The target was GlbO, a group 2 truncated hemoglobin from Actinomycetota.

Target sequence: MSASQPVPAPESRSFYDEVGGADTFARLTHTFYSEVAKDEILRPLYPEEDLGPAERRLRMFLEQYWGGPRTYSEERGHPRLRMRHHPYKIGPIERDAWLRCMHTAIAEIDSQTLDDEHRRALTDYMEMAAQSMVNSPF

Starting minibinder sequence: MTLEELIEIAKKSFEAFQVALEEYAKERGARTERFPFMDIELGIYYNPKTGEIITFFFDEDLELLGVTVYYYPQ

Modelled complex:
């Protein structure tokens, strides 16, 4: 299946602008991590007590990926002492839980903000990303 | 370029890997994606014709942790 690619045109608005920019991605990632925080399958995979940094990282990434500010690239940090391993395994159960949380977050955004075409593009991307995590080597 | 050559590039430099991944995908009519998961950075190759997904896992310092190959059903 071939889906539309999110490509900014030279003289038109980016996907980011078309779906409401920073406010939309802030709502998306906040709802997603609110769901993760209470999810019995996903919460144990995150070693941190505060999911705020994870939420901010995902928000900055998605903003940049969809044509917004390049904050993610600018703030990719300098090397520092590595947090010790996160030995987790991502199987179909975890993938499904992740997608459940993300589908809830996408659904929370109204159709005036996120029309059918943009909603499908975002959903397709997230489904591919979730599948890519399955059977991680750690 | 072969997958083995792409992996060797990824072991050396994330920046060089990004360019090489685009070339590898272009040669095969495939596309590339990126996605952060927790403190892990994913570099993703996806060939829609075959369903092949190759995922490169990088740690927070952008050092290669591993590579997987998976075939996604269409």
């Amino acid at each position: 299946m071939s889906a539309s690619q999110p490509v900014p045109a030279p003289e038109s608005r980016s996907f980011y602008d078309e779906v409401g920019g920073a406010d939309t991605f802030a709502r998306l990632t906040h709802t997603f991590y609110s769901e993760v925080a209470k999810d019995e399958i996903l919460r144990p995979l995150y070693p941190e007590e505060d999911l705020g940094p994870a939420e901010r990282r995902l928000r900055m990434f998605l903003e940049q990926y969809w044509g917004g500010p390049r904050t993610y690239s600018e703030e990719r940090g300098h090397p520092r002492l590595r947090m010790r391993h996160h030995p987790y395994k991502i199987g179909p159960i975890e993938r499904d839980a992740w997608l459940r949380c993300m589908h809830t977050a996408i659904a929370e955004i109204d159709s005036q903000t996120l029309d059918d075409e943009h909603r499908r593009a975002l959903t397709d991307y997230m489904e591919m990303a979730a599948q890519s995590m399955v059977n991680s080597p750690f | 370029m072969t997958l083995e050559e792409l992996i060797e590039i990824a072991k050396k430099s994330f920046e060089a890997f990004q360019v090489a991944l685009e070339e590898y995908a272009k040669e095969r009519g495939a596309r590339t994606e990126r996605f952060p998961f927790m403190d892990i950075e994913l570099g993703i190759y996806y060939n829609p014709k075959t369903g092949e997904i190759i995922t490169f896992f990088f740690d927070e310092d952008l050092e290669l942790l591993g590579v997987t190959v998976y075939y996604y059903p269409q």

All structures and binding effects described here were inferred by computation, and none was measured.

Step 1 was p.Asp39Glu/p.Glu41Arg/p.Asp61Pro/p.Leu62Arg, and its predicted effect on affinity was detrimental. Binder Glu41, on strand 2, had formed salt bridges with target Arg57 and Arg76. Of the three loop residues, Leu62 had rested against target Arg76, while the aspartates had made little contact. Placing arginines beside arginines may have caused repulsion, but the variant could not be positioned reliably and no replacement was tested alone. The starting design remained the current lead.

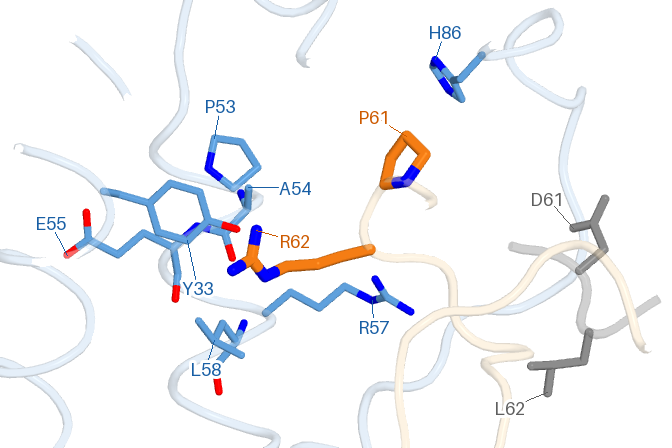
Binder p.Leu62Arg/p.Asp61Pro laid onto the earlier pose, with old side chains in gray, new ones in orange and target residues, including Glu55, Arg57 and His86, in blue. Dashes in these pictures mark polar contacts in a single prediction; the text counts only contacts that most of the models share.

In step 2, once p.Pro36Leu was adopted, the binder was predicted to bind much more tightly. On strand 1, proline had touched only target Phe61, whereas leucine also reached target Arg57, Leu58 and Tyr72. Leucine probably filled this largely nonpolar patch better, and its backbone suits a strand better than that of proline. This variant became the current lead.

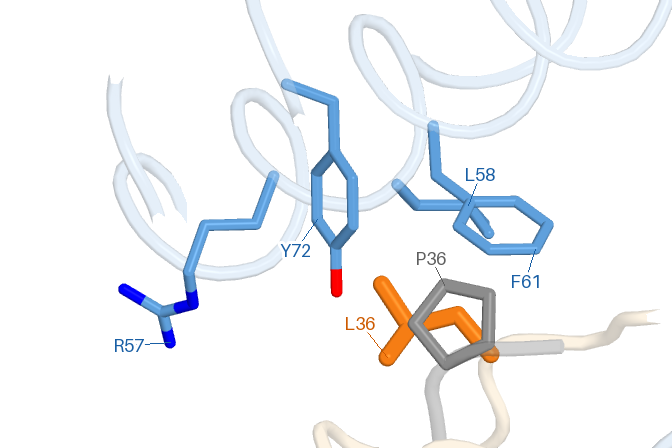
Binder p.Pro36Leu with target Arg57, Leu58, Phe61 and Tyr72.

In the p.Leu62Gln variant of step 3, the binder's modelled hold on the target was essentially unchanged. Both side chains lay against target Arg76, suggesting that this loop contact did not require a hydrophobic residue. Leu62 was kept.

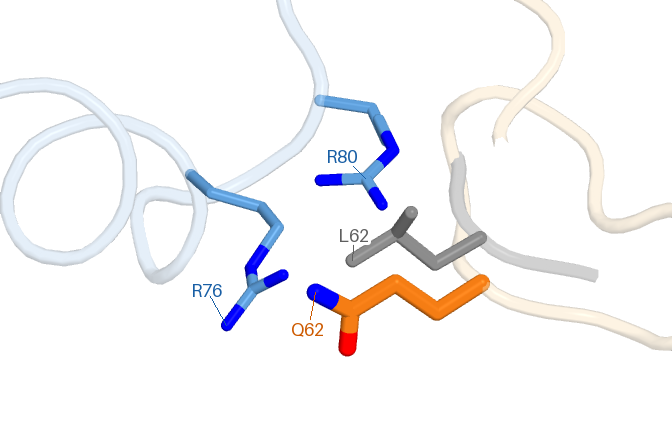
Binder p.Leu62Gln with target Arg76 and Arg80.

Step 4, p.Glu33Met, yielded a binder expected to grip the target more firmly than the current lead. On strand 1, glutamate had hydrogen-bonded to target Tyr65 and touched Met128. Methionine gave up that bond but settled against target Tyr125, Met128 and Ala129, a helical surface that apparently suited a flexible nonpolar chain better than a charged one. The replacement was carried forward.

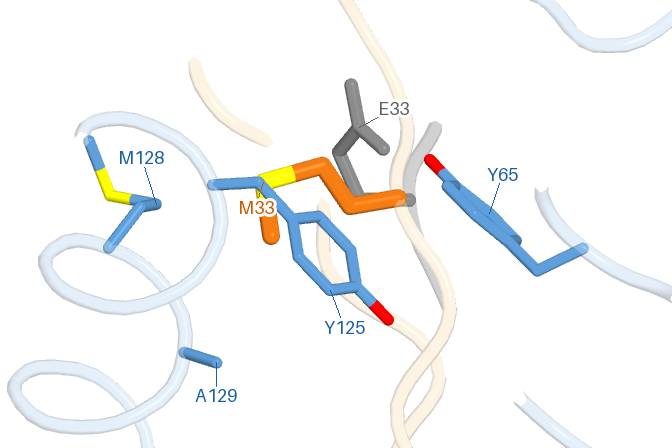
Binder p.Glu33Met with target Tyr65, Tyr125, Met128 and Ala129.

For step 5, p.Phe57Tyr, the computed effect on affinity was unfavorable. The strand 3 phenylalanine had lain against target Ser136, Pro137 and Phe138. Tyrosine kept those contacts, reached target Met133 and hydrogen-bonded to the backbone of Ser132 and Ser136. The added contacts did not explain the loss, although stripping water from the hydroxyl may have cost more than the bonds returned. Phe57 stayed in the binder.

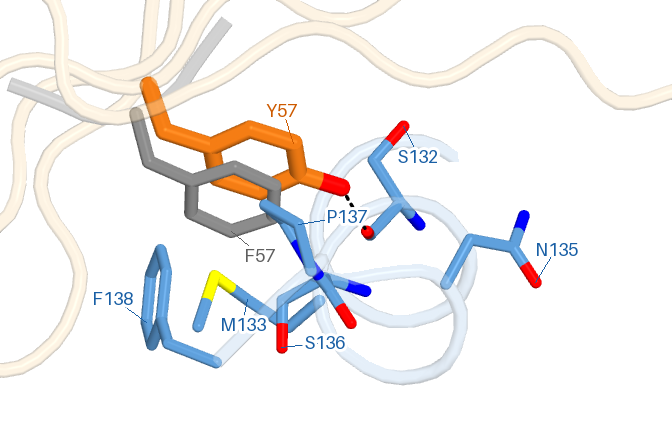
Binder p.Phe57Tyr with target Ser132, Met133, Ser136, Pro137 and Phe138.

With p.Leu36Tyr in place at step 6, the binder was predicted to bind more loosely. Tyrosine covered much the same patch as leucine and added a hydrogen bond to target Arg57, while binder Asp39 lost its packing against that arginine. The site seemed to favor a medium aliphatic side chain over either compact proline or a bulky polar ring. Leu36 was retained.

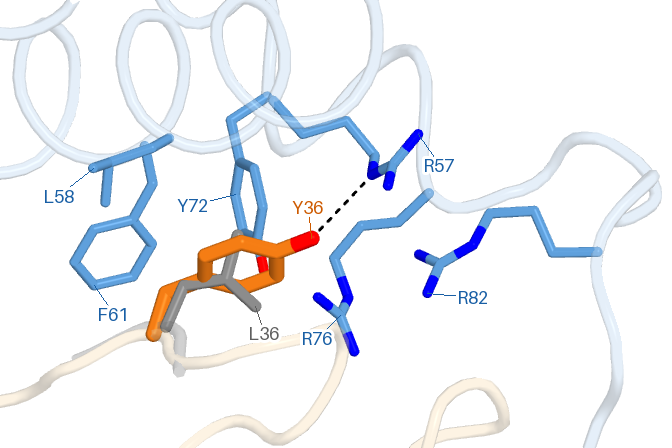
Binder p.Leu36Tyr with target Arg57, Leu58, Phe61 and Tyr72.

In the p.Thr55His variant of step 7, the binder's computed hold was much weaker. Threonine, on strand 3, had sat against target Ser132. Histidine hydrogen-bonded to that serine and reached target Asn135. Although some contacts formed elsewhere, binder Ile44 lost target Ser132, and binder Tyr46 and Ile53 lost target Met128, suggesting that the larger ring had shifted the sheet against the target helix. The current lead stood.

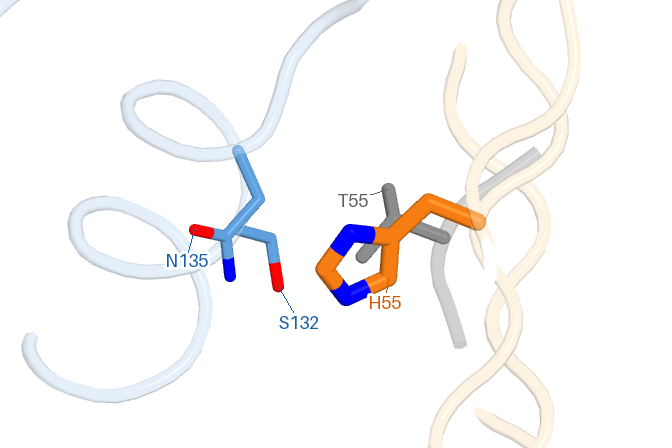
Binder p.Thr55His with target Ser132 and Asn135.

Step 8, p.Met38Arg, gave a binder predicted to grip more firmly than the current lead. The loop methionine had touched target Leu45 and Tyr46. Arginine lay against target Tyr46 and Tyr88 and hydrogen-bonded to the backbone of target Leu45 and His86, while its own backbone bonded to target Arg57. A long side chain tipped with hydrogen-bond donors plausibly suited these backbone carbonyls, though neighboring contacts also shifted. The replacement was carried forward.

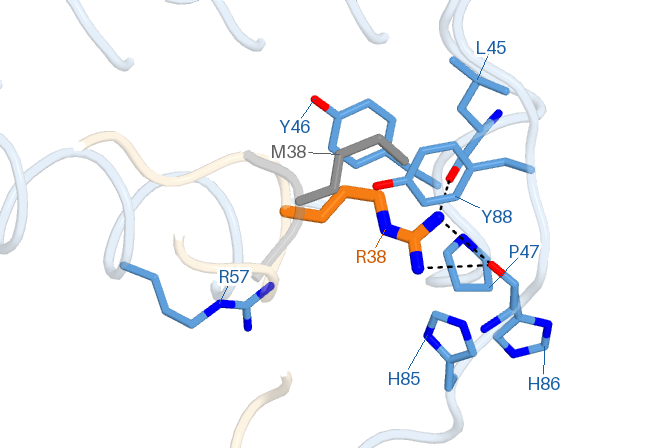
Binder p.Met38Arg with target Leu45, Tyr46, Arg57, His86 and Tyr88.

From step 9, p.Tyr72Leu, no appreciable effect on affinity was expected. Tyrosine and leucine at this strand 4 position both leaned on target Gln131, so the aromatic ring appeared dispensable. The current lead kept its tyrosine.

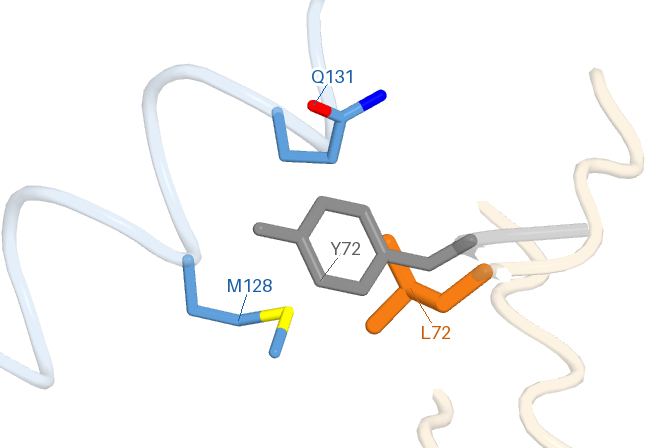
Binder p.Tyr72Leu with target Met128 and Gln131.

Once p.Arg38Ala/p.Ile53Leu/p.Tyr70Lys/p.Tyr72Leu was introduced in step 10, the binder was predicted to bind about as before. Ala38 lost the arginine's hydrogen bonds and touched only target Tyr88. On strands 3 and 4, Leu53 added a contact with target Gln131, Lys70 bonded to the backbone of target Gln131 and Val134, and Leu72 moved to target Met128. Either these gains offset a loss at position 38, or the arginine's bonds mattered less than they had seemed to. None of the replacements was kept.

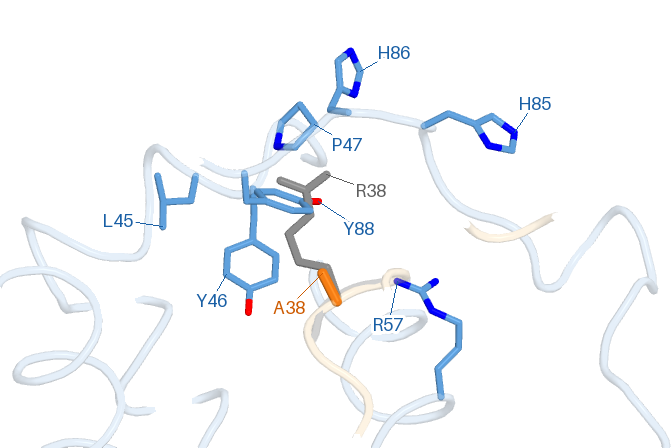
Binder p.Arg38Ala with target Leu45, Tyr46, His86 and Tyr88.

In the p.Ile44Asn variant of step 11, the binder's modelled hold was weaker. On strand 2, packing against target Ser132 gave way to a hydrogen bond, and binder Thr55 lost its bond to that serine's backbone. The new polar contact probably did not repay the loss of a branched, strand-favoring side chain. Ile44 remained.

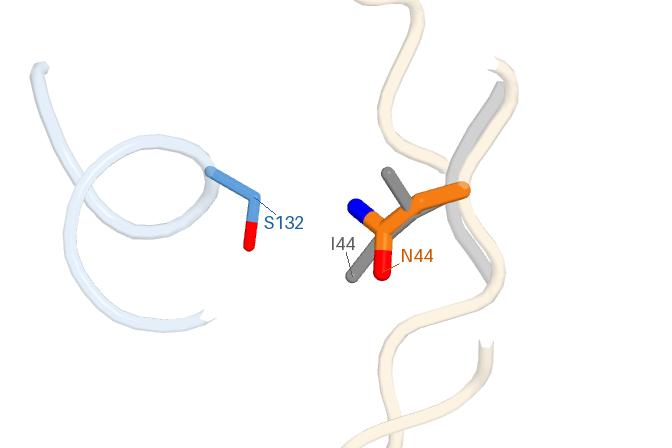
Binder p.Ile44Asn with target Ser132.

Step 12, p.Phe35Tyr/p.Leu36Lys/p.Tyr46Ile/p.Asp61Ala, produced a binder expected to grip far less firmly than the current lead. Binder Phe35, on strand 1, had nestled among target Leu58, Trp98, Tyr125, Met126, Ala129 and Met133, with its neighbor Leu36 beside target Arg57 and Phe61. Binder Tyr46, on strand 2, had touched target Met128, and loop residue Asp61 had paired with target Arg82. Adding a hydroxyl and a charge to largely nonpolar sites was a plausible cause, but no dependable model of the complex emerged and the four effects could not be separated. The variant was set aside.

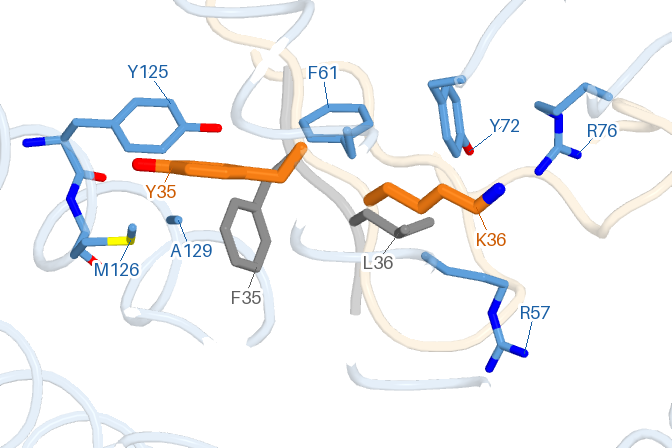
Binder p.Phe35Tyr/p.Leu36Lys laid onto the earlier pose, with target Arg57, Phe61, Tyr125 and Met126.

For step 13, p.Ile53Val, the predicted effect on affinity was negligible. The shorter strand 3 side chain still reached target Met128, which apparently sufficed. Elsewhere, binder Leu42 gained a contact with target Ser132 as binder Thr55 lost its hydrogen bond there. Ile53 was kept.

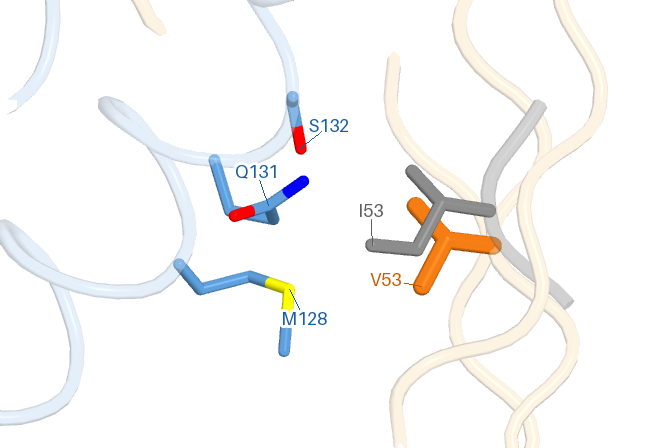
Binder p.Ile53Val with target Met128, Gln131 and Ser132.

With p.Arg34Ile/p.Phe37Met/p.Thr55Gln/p.Tyr70Asn installed at step 14, the binder was computed to bind much more loosely. On strand 1, Ile34 lost contact with target Tyr65, and Met37 touched only target Met133, where phenylalanine had also reached Tyr88, Ile90 and Trp98. Gln55 kept the bond to target Ser132 but lost the packing, and Asn70 moved from target Gln131 to Asn135. Thinner packing at position 37 and a larger residue at 55 were both possible causes, though neither was isolated. The current lead was unchanged.

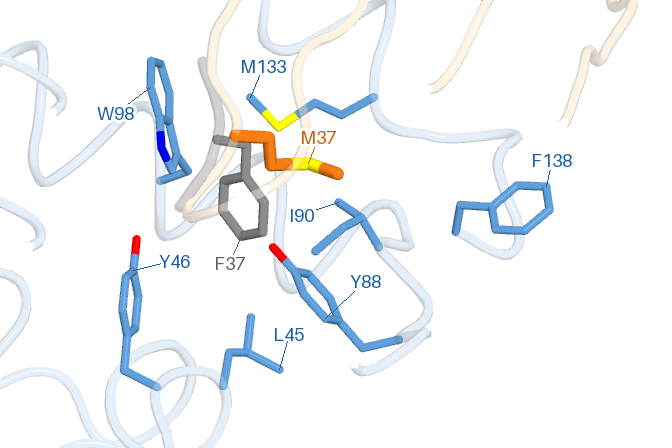
Binder p.Phe37Met with target Tyr88, Ile90, Trp98 and Met133.

In the p.Arg34Gly/p.Phe37Leu/p.Tyr70Gln/p.Tyr72Ile variant of step 15, the binder's predicted hold was stronger. Gly34 lost the contacts with target Phe61 and Tyr65 but kept its backbone bond to target Tyr125, and Leu37 retained only target Tyr88 and Met133. On strand 4, Gln70 bonded to both the side chain and backbone of target Gln131, against which Ile72 also rested. The added bond may have helped, but with packing reduced, the contacts did not fully explain the gain. All four replacements were carried forward, with none individually credited.

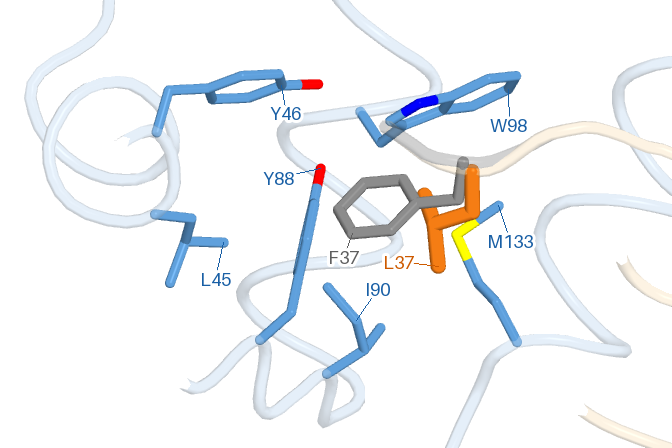
Binder p.Phe37Leu with target Tyr88, Ile90, Trp98 and Met133.

Step 16, p.Glu60Leu, yielded a binder expected to grip about as firmly as the current lead. This loop residue exchanged a contact with target Met83 for one with target Arg82, and its charge seemed to matter little. Glu60 stayed.

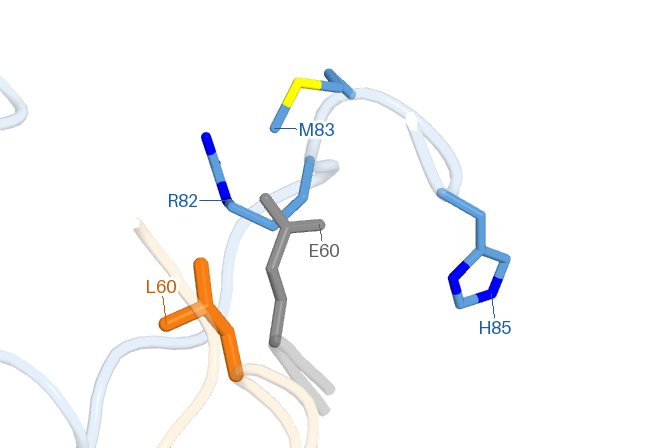
Binder p.Glu60Leu with target Arg82, Met83 and His85.

From step 17, p.Gly34Asn/p.Tyr46Trp/p.Asp61Asn/p.Ile72Leu, little effect on affinity was expected. Asn34 kept the backbone bond to target Tyr125 and touched target Tyr65, while binder Trp46 and Leu72 preserved the contacts with target Met128 and Gln131, respectively. Asn61 lost the salt bridge to target Arg82 and only grazed it, so that bridge was perhaps minor or its loss was offset. The replacements were not kept.

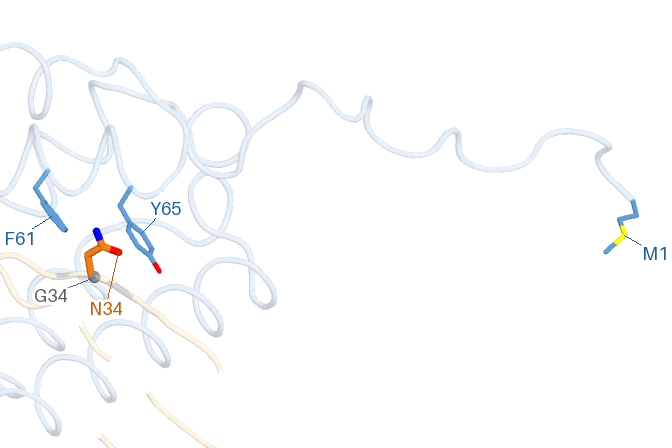
Binder p.Gly34Asn with target Met1, Phe61 and Tyr65.

Once p.Ile40Lys was made in step 18, the binder was predicted to bind much as before. Both strand 2 side chains lay against target Phe138, with the hydrocarbon stem of lysine presumably standing in for isoleucine. Ile40 was retained.

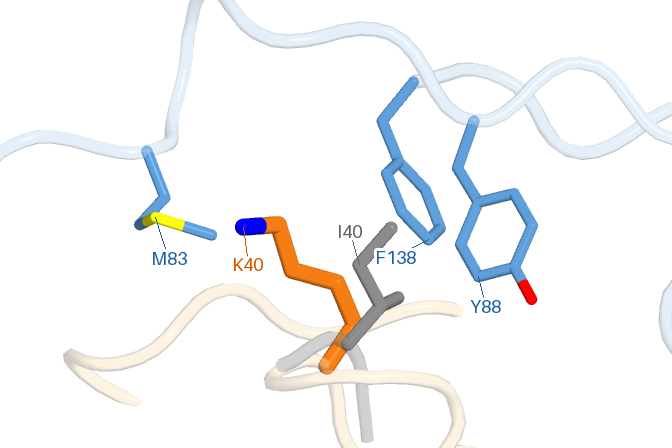
Binder p.Ile40Lys with target Met83, Tyr88 and Phe138.

The best design of the series was that of step 15, which was predicted to bind far more tightly than the start and had a confidently modelled interface. It carried p.Glu33Met/p.Arg34Gly/p.Pro36Leu/p.Phe37Leu/p.Met38Arg/p.Tyr70Gln/p.Tyr72Ile.

Final sequence: MTLEELIEIAKKSFEAFQVALEEYAKERGARTMGFLLRDIELGIYYNPKTGEIITFFFDEDLELLGVTVQYIPQ

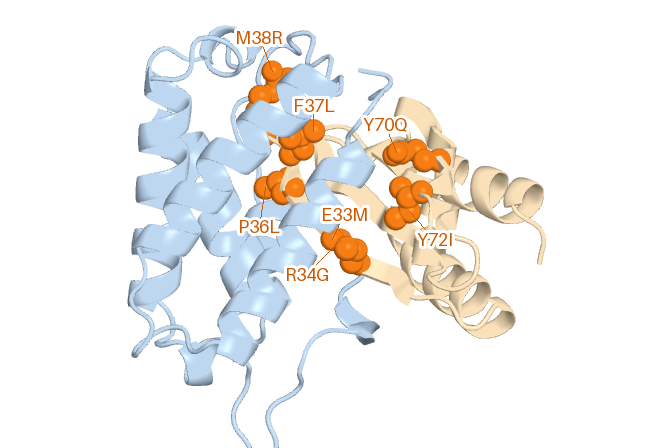
The whole final complex, with the target in pale blue, the binder in pale orange and side chains that differ from the start as orange spheres.

Overall, the predictions favored a largely nonpolar strand 1 on the binder. Leu36, against target Arg57, Phe61 and Tyr72, gave the largest predicted gain. Met33 covered the target helix at Tyr125, Met128 and Ala129, and binder Phe35, never varied alone, filled the pocket around target Trp98. Position 34 kept its backbone bond with every side chain tried. In the following loop, arginine was favored over methionine at 38, although alanine was tolerated alongside other replacements. Around target Ser132 and the loop after it, the models preferred branched Ile44, small Thr55 and nonpolar, aromatic Phe57 on the binder. Gly34, Leu37, Gln70 and Ile72 were favored only as a group, while binder positions 40, 53, 60, 62 and 72 tolerated the single replacements tried.

The predictions disfavored proline or tyrosine at binder position 36, asparagine at 44, histidine at 55 and tyrosine at 57. Less certainly, they also disfavored positive charge at 36 or 41, facing the target's arginines. An added hydrogen bond was a poor guide by itself, since several replacements that made one at an already packed position weakened predicted binding.